Side-chain swaps in a minibinder against a DUF3240 protein

The target is a DUF3240 domain-containing protein from Pseudomonadota.

Target sequence: MPDVLLTLIMPDDIAQHVEDLLLSRPDLVPGFTVSAAEGHGSVVPLVEDTELVAGHAPRTVIRTVGPETAKREVLALIKREMPNANVFYWLIPIIEAKHI

Starting binder sequence: DIIERIAKRFGMSEEEIENLIDEFIERNGASDDADFVLAAFESEEAKKEYIASLEEFGFGVFEDPNGITYLTNDNELLLIKDGYLFVLEAQRH

Co-folded model of the target and the binder:
Amino acid sequence: MPDVLLTLIMPDDIAQHVEDLLLSRPDLVPGFTVSAAEGHGSVVPLVEDTELVAGHAPRTVIRTVGPETAKREVLALIKREMPNANVFYWLIPIIEAKHI
Amino acid sequence: DIIERIAKRFGMSEEEIENLIDEFIERNGASDDADFVLAAFESEEAKKEYIASLEEFGFGVFEDPNGITYLTNDNELLLIKDGYLFVLEAQRH
């Protein structure tokens, strides 16, 4: 069964609760990363400053890789514990993942 | 080995990929390692939805003349071409 990349995006004000749920199940999510969704043109050679968008509603991005069954179980946990939360997700099949 | 596979899928030289990774690490603190993920969208529709959603949520978006779509926030750089997704993410302690 192939591993997947799970991406979660949610409003900042619920992000800590989602993170706490993930931390409660290290068997399903041994590790994850957290970032702010709003992008700036910090990669200057690739994005012109005049094209930057200002003023998005604040959002948190969480990413984790691993077995699809484990990631779907954590999605079920989030839906059960936070049924009205505005959490978006994507599961994308992985070819390869590496530390550099 | 993995750099070679990424380079092929995105139509880039290995040097271009290595330089892009190095610039990303430097911008994000220089002292941290980076993780990366190579993935494949299951359909063109899944790819288009992902790009549009991330742009709506605040990612910066740019498409170069070679057909590579770049998405970025302060901690991540994504490259998308021909159904492939390369995610580069800074690690901090």

Every structure and every effect on binding described here is predicted by computation, not measured.

Q: The starting binder is the first incumbent, the design to beat. How does its variant Asp33Asn/Leu38Ile/Phe41Leu/Tyr84Ile compare?

A: It comes out far behind in the prediction, with no reliable placement on the target. In the incumbent, Leu38 of strand 1 forms backbone hydrogen bonds with target Ile95 and Glu96, while binder Phe41 and Tyr84 rest against target Ile92 and Ile95, respectively. Reshaping these hydrophobic side chains together may spoil the fit, though no single swap can be blamed.

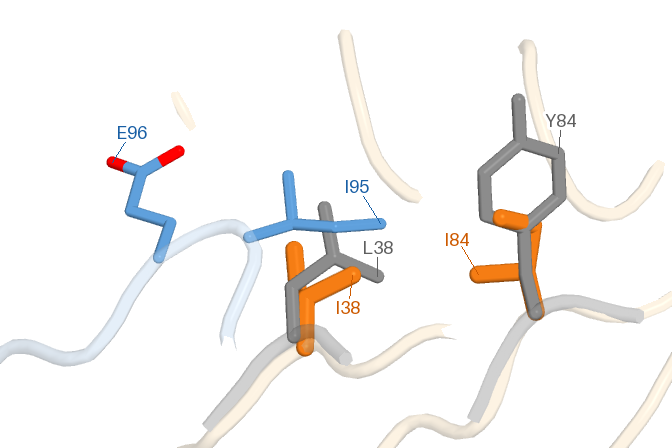
Leu38Ile and Tyr84Ile near target Ile95 and Glu96, with old side chains gray, new ones orange and target residues blue. The close-ups each come from a single predicted structure, whose polar contacts are dashed; the description keeps to bonds found in a majority of the models.

Q: What happens with Ile2Ser/Leu38Arg/Ala40Ile/Phe57Asn?

A: Predicted binding is greatly reduced, and the variant's position is uncertain. The incumbent's Phe57, in helix 3, nestles among target Ile9, Arg59, Phe88 and Trp90. A small polar asparagine probably suits that largely hydrophobic patch poorly, and arginine at binder position 38 would bring a charge beside target Ile95.

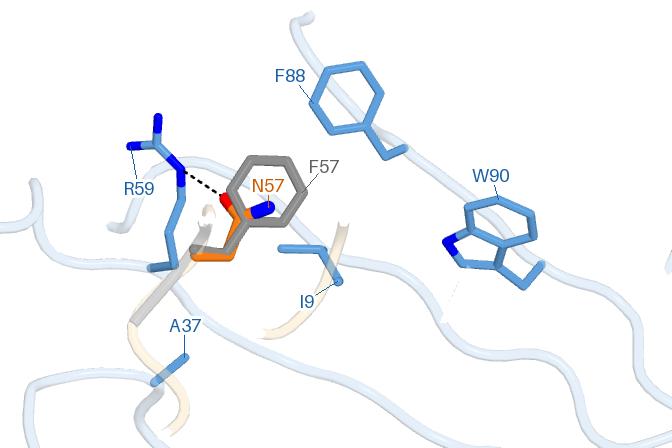
Phe57Asn with target Ile9, Ala37, Arg59, Phe88 and Trp90.

Q: How does Tyr50Glu/Phe57Met, both in helix 3, fare?

A: This variant falls far behind in the prediction and yields no trustworthy complex. Binder Tyr50 hydrogen-bonds to target Thr7 and Arg63 while lying against target Trp90 and Ile92. Glutamate could accept hydrogen bonds but cannot supply the ring's surface. Binder position 57 also loses its ring, so either loss, or both, could be responsible.

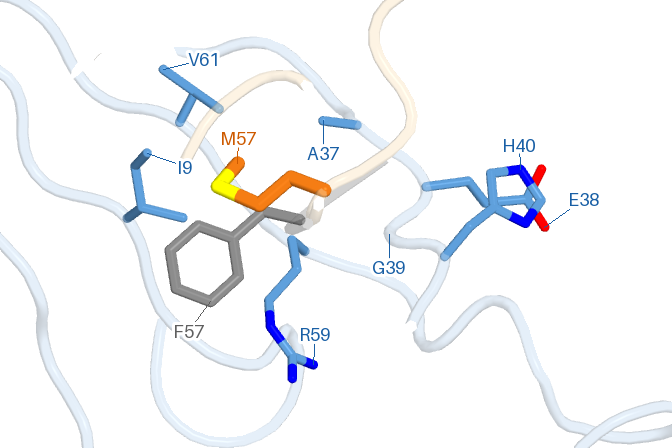
Phe57Met with nearby target residues, including Ile9, Ala37, Arg59 and Val61.

Q: What does Ala34Val/Phe36Leu do in strand 1?

A: Predicted binding is improved, and the variant becomes the incumbent. Binder positions 34 and 36 keep their backbone hydrogen bonds to target Ile100 and Lys98, respectively. Leu36 still leans on target Ile100 but lacks the phenylalanine's packing against target Lys98. Elsewhere the binder gains contacts with target Ala97 and Arg63 and loses those with Val43 and Val47. Valine's preference for strands may steady the pairing, but the swaps are not tested separately.

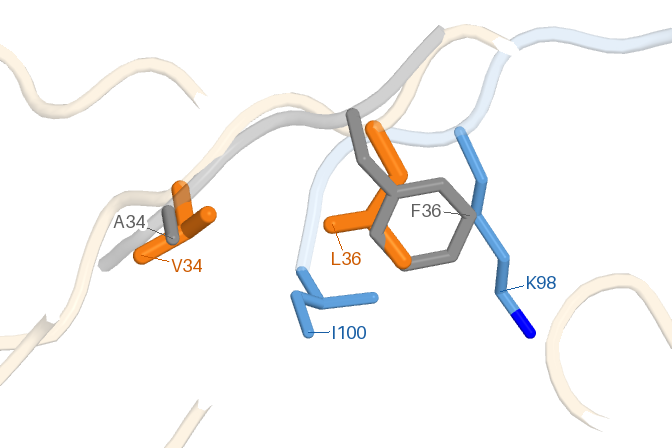
Phe36Leu and Ala34Val beside target Lys98 and Ile100.

Q: Where does Phe57Ile/Glu76Thr, in helix 3 and strand 4, land?

A: Far behind the incumbent in the prediction. Binder Ile57 holds on to target Ile9 and Arg59 and adds Ala37, but no longer reaches the target's aromatic Phe88 and Trp90. The short, neutral Thr76 cannot keep the binder's salt bridge to target Arg63, which also loses its hydrogen bond from binder Tyr50. Both sets of losses plausibly contribute.

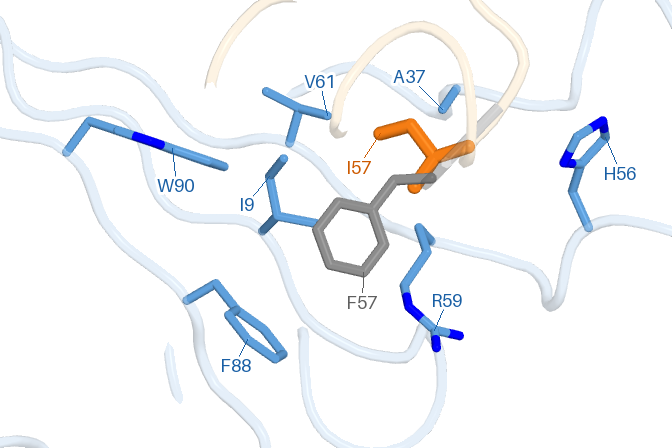
Phe57Ile among target residues including Ile9, Ala37, Arg59, Phe88 and Trp90.

Q: What is the effect of Arg5Lys/Leu36Tyr/Leu38Ile/Glu49Pro?

A: Predicted binding drops sharply, leaving no dependable model of the complex. The incumbent's Glu49 hydrogen-bonds to target Trp90; proline cannot do the same and may distort helix 3. The other swaps alter the binder's salt-bridge partner for target Glu96 and two residues of its pairing strand, so the cause stays open.

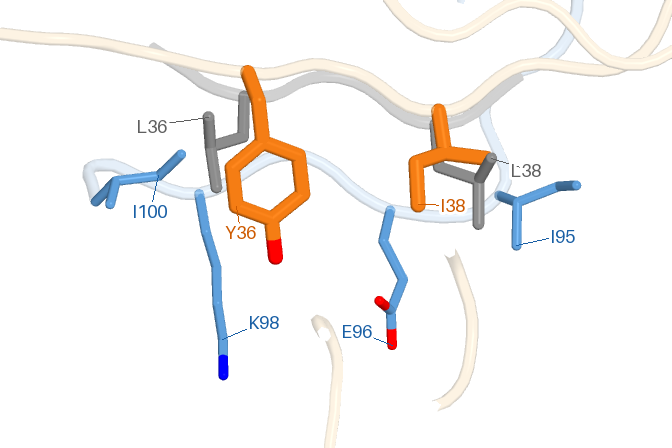
Leu36Tyr and Leu38Ile along target Ile95, Glu96, Lys98 and Ile100.

Q: How does Asp32Glu/Glu55Met/Phe62Glu/Tyr84Phe compare?

A: It comes out behind in the prediction. Binder Phe62, in strand 2, touches target Leu46, and the charged glutamate gives up that hydrophobic contact, a possible cause. Binder Leu54 also parts from target Ile9. Binder Phe84 still meets target Ile95 without the hydroxyl, and binder positions 32 and 55 have only glancing contacts to lose.

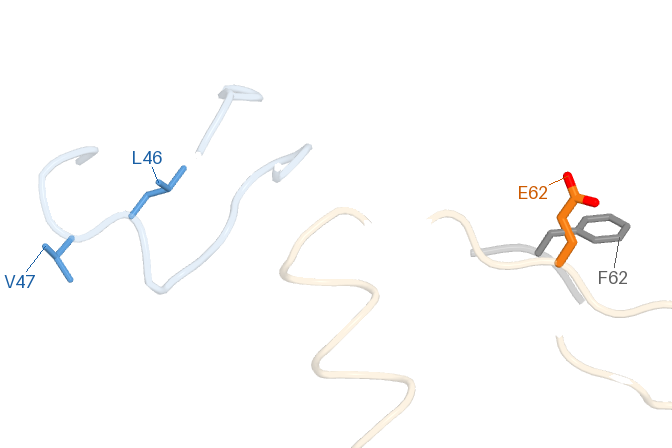
Phe62Glu near target Leu46 and Val47.

Q: What follows from Val34Ile/Glu49Asp/Leu54Asp/Asn75His?

A: A large reduction in predicted binding. In binder helix 3, Asp54 loses leucine's contact with target Ile9, and the shorter Asp49 drops the hydrogen bond to target Trp90. Binder Asn73 also loses its hydrogen bonds to target Ser35 and Ala36. A carboxylate near the hydrophobic patch is probably costly, and closer contacts from binder Ile34 to target Ile100 and binder His75 to target Ser35 do not compensate.

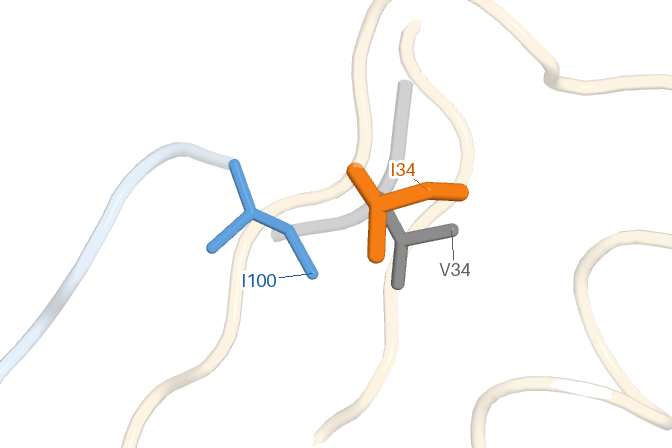
Val34Ile beside target Ile100.

Q: How does Ile6Ala/Asp35Asn/Val37Ile/Ala46Gln fare?

A: It comes out ahead in the prediction and takes over as incumbent. In strand 1, the larger Ile37 keeps target Leu5 and Ile94 and also reaches Val65, while binder Asn35 preserves the hydrogen bond to target His99. In helix 3, Gln46 hydrogen-bonds to the backbone of target Leu91, where alanine has no lasting contact. Binder position 6 stays off the interface. Fuller packing and the new bond are plausible reasons, though neither is isolated.

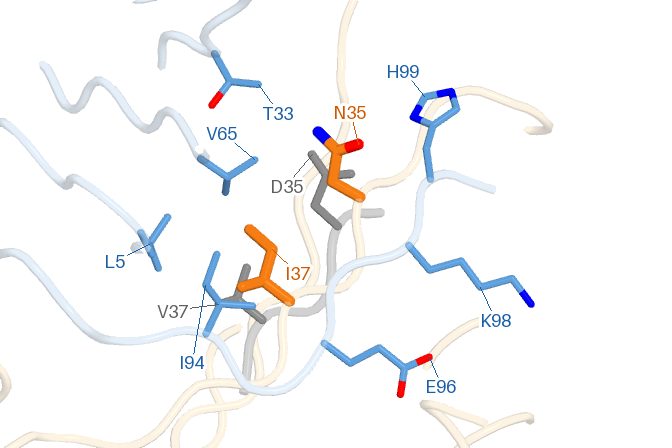
Val37Ile and Asp35Asn with target residues including Leu5, Val65, Ile94 and His99.

Q: What happens with Asp32Met/Ala40Tyr?

A: Predicted binding is essentially unchanged, so the incumbent stays. Binder position 40 bonds to target Pro93 through its backbone, which tyrosine does too, without gaining a contact for its ring. The binder's loop position 32 gives up only a faint touch on target Ile100.

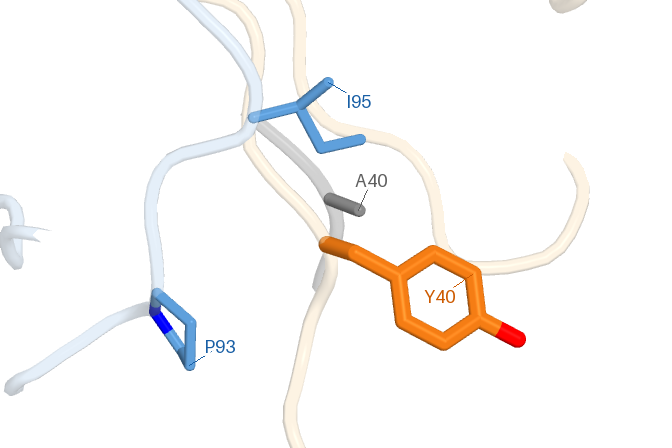
Ala40Tyr near target Pro93 and Ile95.

Q: Where does Ile2Ser/Arg5Gln/Ile25Asp/Leu36Val land?

A: Behind the incumbent in the prediction. In helix 1, the small Ser2 retains target Glu96 but loses Ala97 and Lys98, and the binder's neutral Gln5 cannot form the salt bridge to target Glu96. Binder Val36 keeps leucine's contacts, and position 25 is marginal to begin with. A looser hold by helix 1 may explain the decline, although binder Tyr50 also loses its bond to target Thr7.

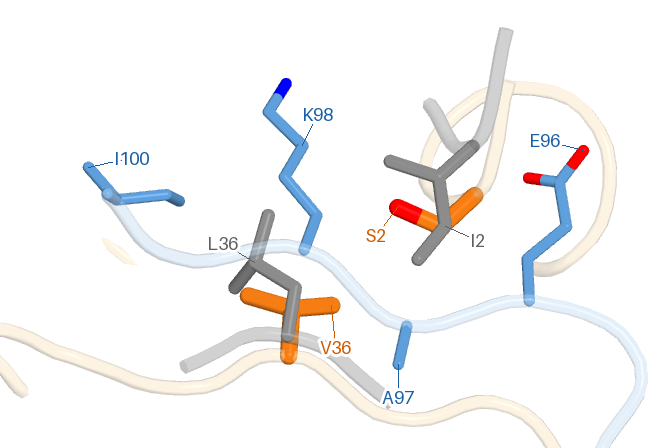
Leu36Val and Ile2Ser with target Glu96, Ala97, Lys98 and Ile100.

Q: What does Ile2Tyr/Ile25Leu/Phe41Met/Asn75Asp do?

A: Predicted binding is much reduced, and the binder cannot be placed with any certainty. Tyrosine may be too bulky where the incumbent's Ile2 fits against target Glu96 through Lys98, and flexible methionine may cover target Ile92 less well than binder Phe41. Without a reliable complex, both ideas remain guesses.

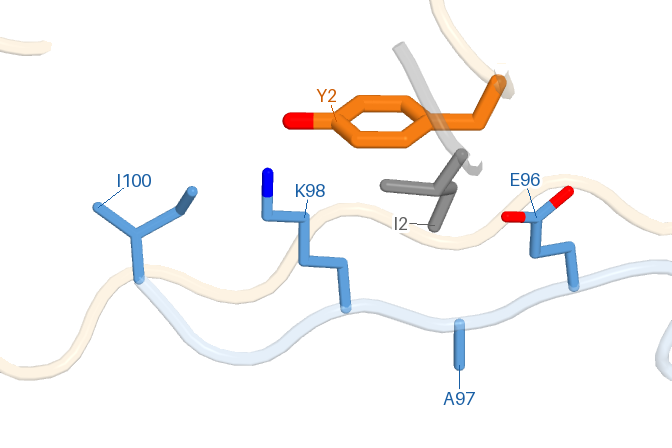
Ile2Tyr near target Glu96, Ala97, Lys98 and Ile100.

Q: How does Arg27Leu/Leu54Ile/Phe62Met/Tyr84Thr compare?

A: The prediction puts it behind. Binder Leu54 sits against target Ile9 and Trp90, whereas Ile54 only grazes Ile9, suggesting that shape matters here as well as hydrophobicity. In strand 5, the small Thr84 loses the ring's contact with target Ile95. Binder positions 27 and 62 have little or no contact in the incumbent and seem less likely causes.

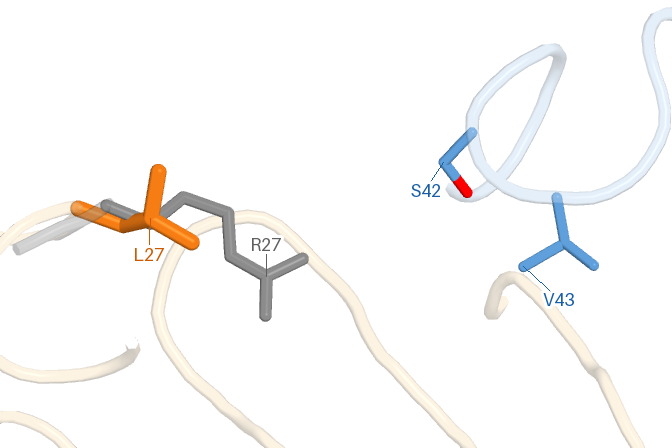
Arg27Leu near target Ser42 and Val43.

Q: What is the effect of Glu56Ala/Thr72Arg, in helix 3 and strand 3?

A: The variant is about level in the prediction and is not carried forward. Binder position 56 makes no lasting target contact in either form. Binder Thr72 merely brushes target Val43, and the longer arginine does no more than brush Val43 and Val44.

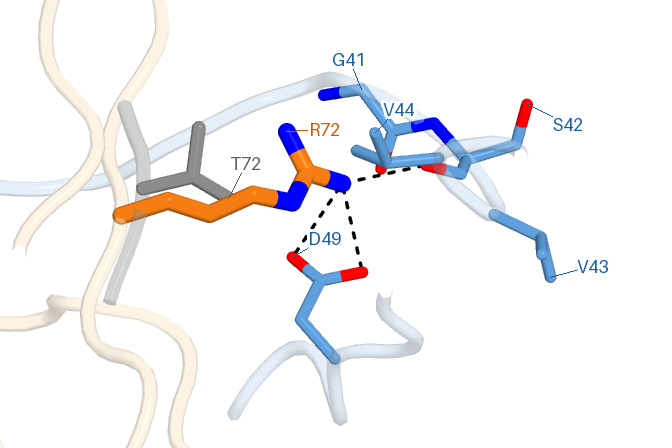
Thr72Arg with target Gly41, Ser42, Val43, Val44 and Asp49.

Q: How do the loop swaps Phe41Ala/Phe59Met fare?

A: They come out far behind in the prediction, with no credible bound arrangement. The incumbent's Phe41 covers target Ile92, and its Phe59 lies against target Ala37 and Val61. Losing both rings probably removes important hydrophobic surface and may also loosen the binder's own fold.

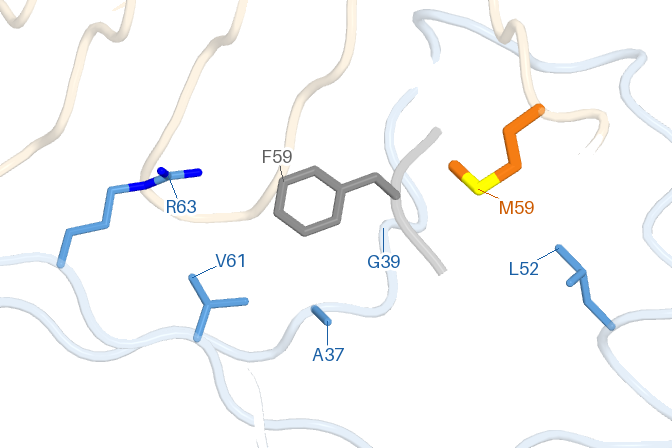
Phe59Met, with the variant laid onto the incumbent's pose, near target residues including Ala37, Val61 and Arg63.

Q: What follows from Asp32Met/Glu55Ile?

A: Predicted binding stays about the same, and the incumbent is kept. Neither new side chain engages the target, and the old ones offer at most a light touch from binder Asp32 on target Ile100. Binder Asp74 loses its hydrogen bond to the backbone of target His40, apparently at little cost.

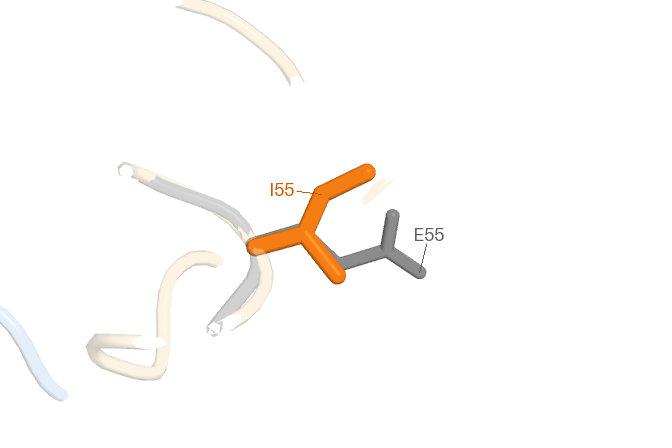
Glu55Ile, with no target residue close enough to draw.

Q: What happens with Arg5Lys/Asn35Gly/Leu36Lys/Phe41Trp?

A: Predicted binding is severely reduced, and the modelled placement is unreliable. Glycine removes the binder side chain that bonds with target His99 and may make strand 1 too flexible. Binder Lys36 would put a charge by target Ile100, and Trp41 may crowd target Ile92. Any of these could contribute.

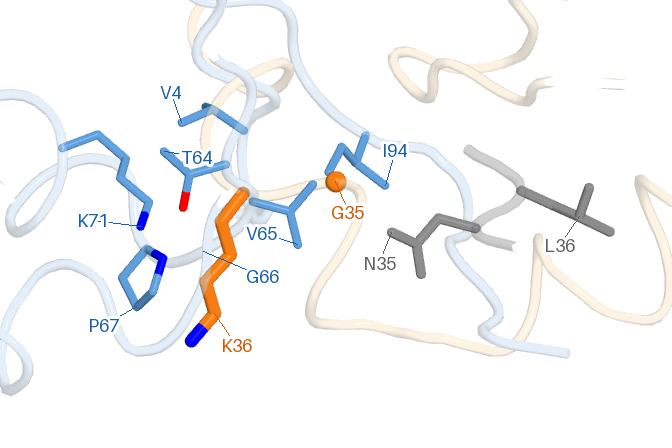
Leu36Lys and Asn35Gly, with the variant laid onto the incumbent's pose, near target residues including Val4, Val65, Pro67 and Ile94.

The best design overall carries Ile6Ala/Ala34Val/Asp35Asn/Phe36Leu/Val37Ile/Ala46Gln and comes out far ahead of the starting binder in the prediction, with a confidently modelled interface.

Final binder sequence: DIIERAAKRFGMSEEEIENLIDEFIERNGASDDVNLILAAFESEEQKKEYIASLEEFGFGVFEDPNGITYLTNDNELLLIKDGYLFVLEAQRH

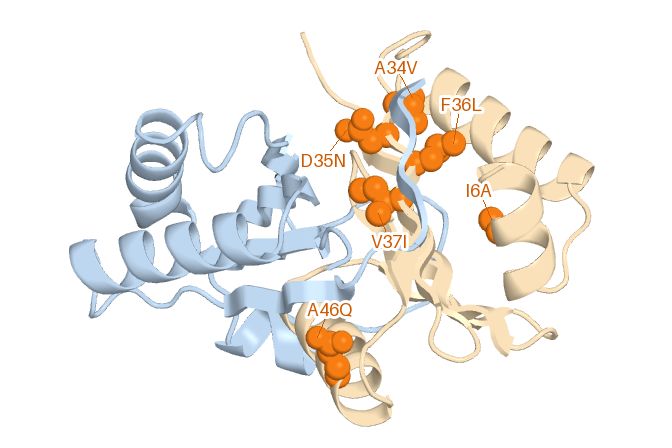
The final complex, with the target pale blue, the binder pale orange and side chains that differ from the start as orange spheres.

The predictions favor a binder whose strand 1 pairs with the target's strand running from Pro93 to Ile100, through the backbone at binder positions 34, 36, 38 and 40. The favored side chains there are mostly aliphatic: Val34, Leu36, Ile37 and Leu38. Around that strand, binder Ile2 lies along target Glu96 through Lys98, and aromatic rings at binder positions 41 and 84 cover target Ile92 and Ile95.

On the target face bearing Ile9, Val61, Phe88 and Trp90, the predictions favor large hydrophobic side chains: binder Tyr50, Leu54, Phe57 and Phe59. Polar links complete the interface, with salt bridges from binder Arg5 to target Glu96 and binder Glu76 to target Arg63, and hydrogen bonds from binder Asn35, Gln46, Tyr50 and Asn73.

Binder positions 32, 40, 55, 56 and 72 each accept at least one swap with little predicted effect. The changes to avoid are removing the interface's aromatic rings at 41, 50, 57, 59 or 84, putting charge at 36, 38 or 54, neutralizing the salt bridges, and placing proline in helix 3 or glycine in strand 1. Because every variant combines swaps, these preferences are inferred from groups of changes and are not established for any one residue.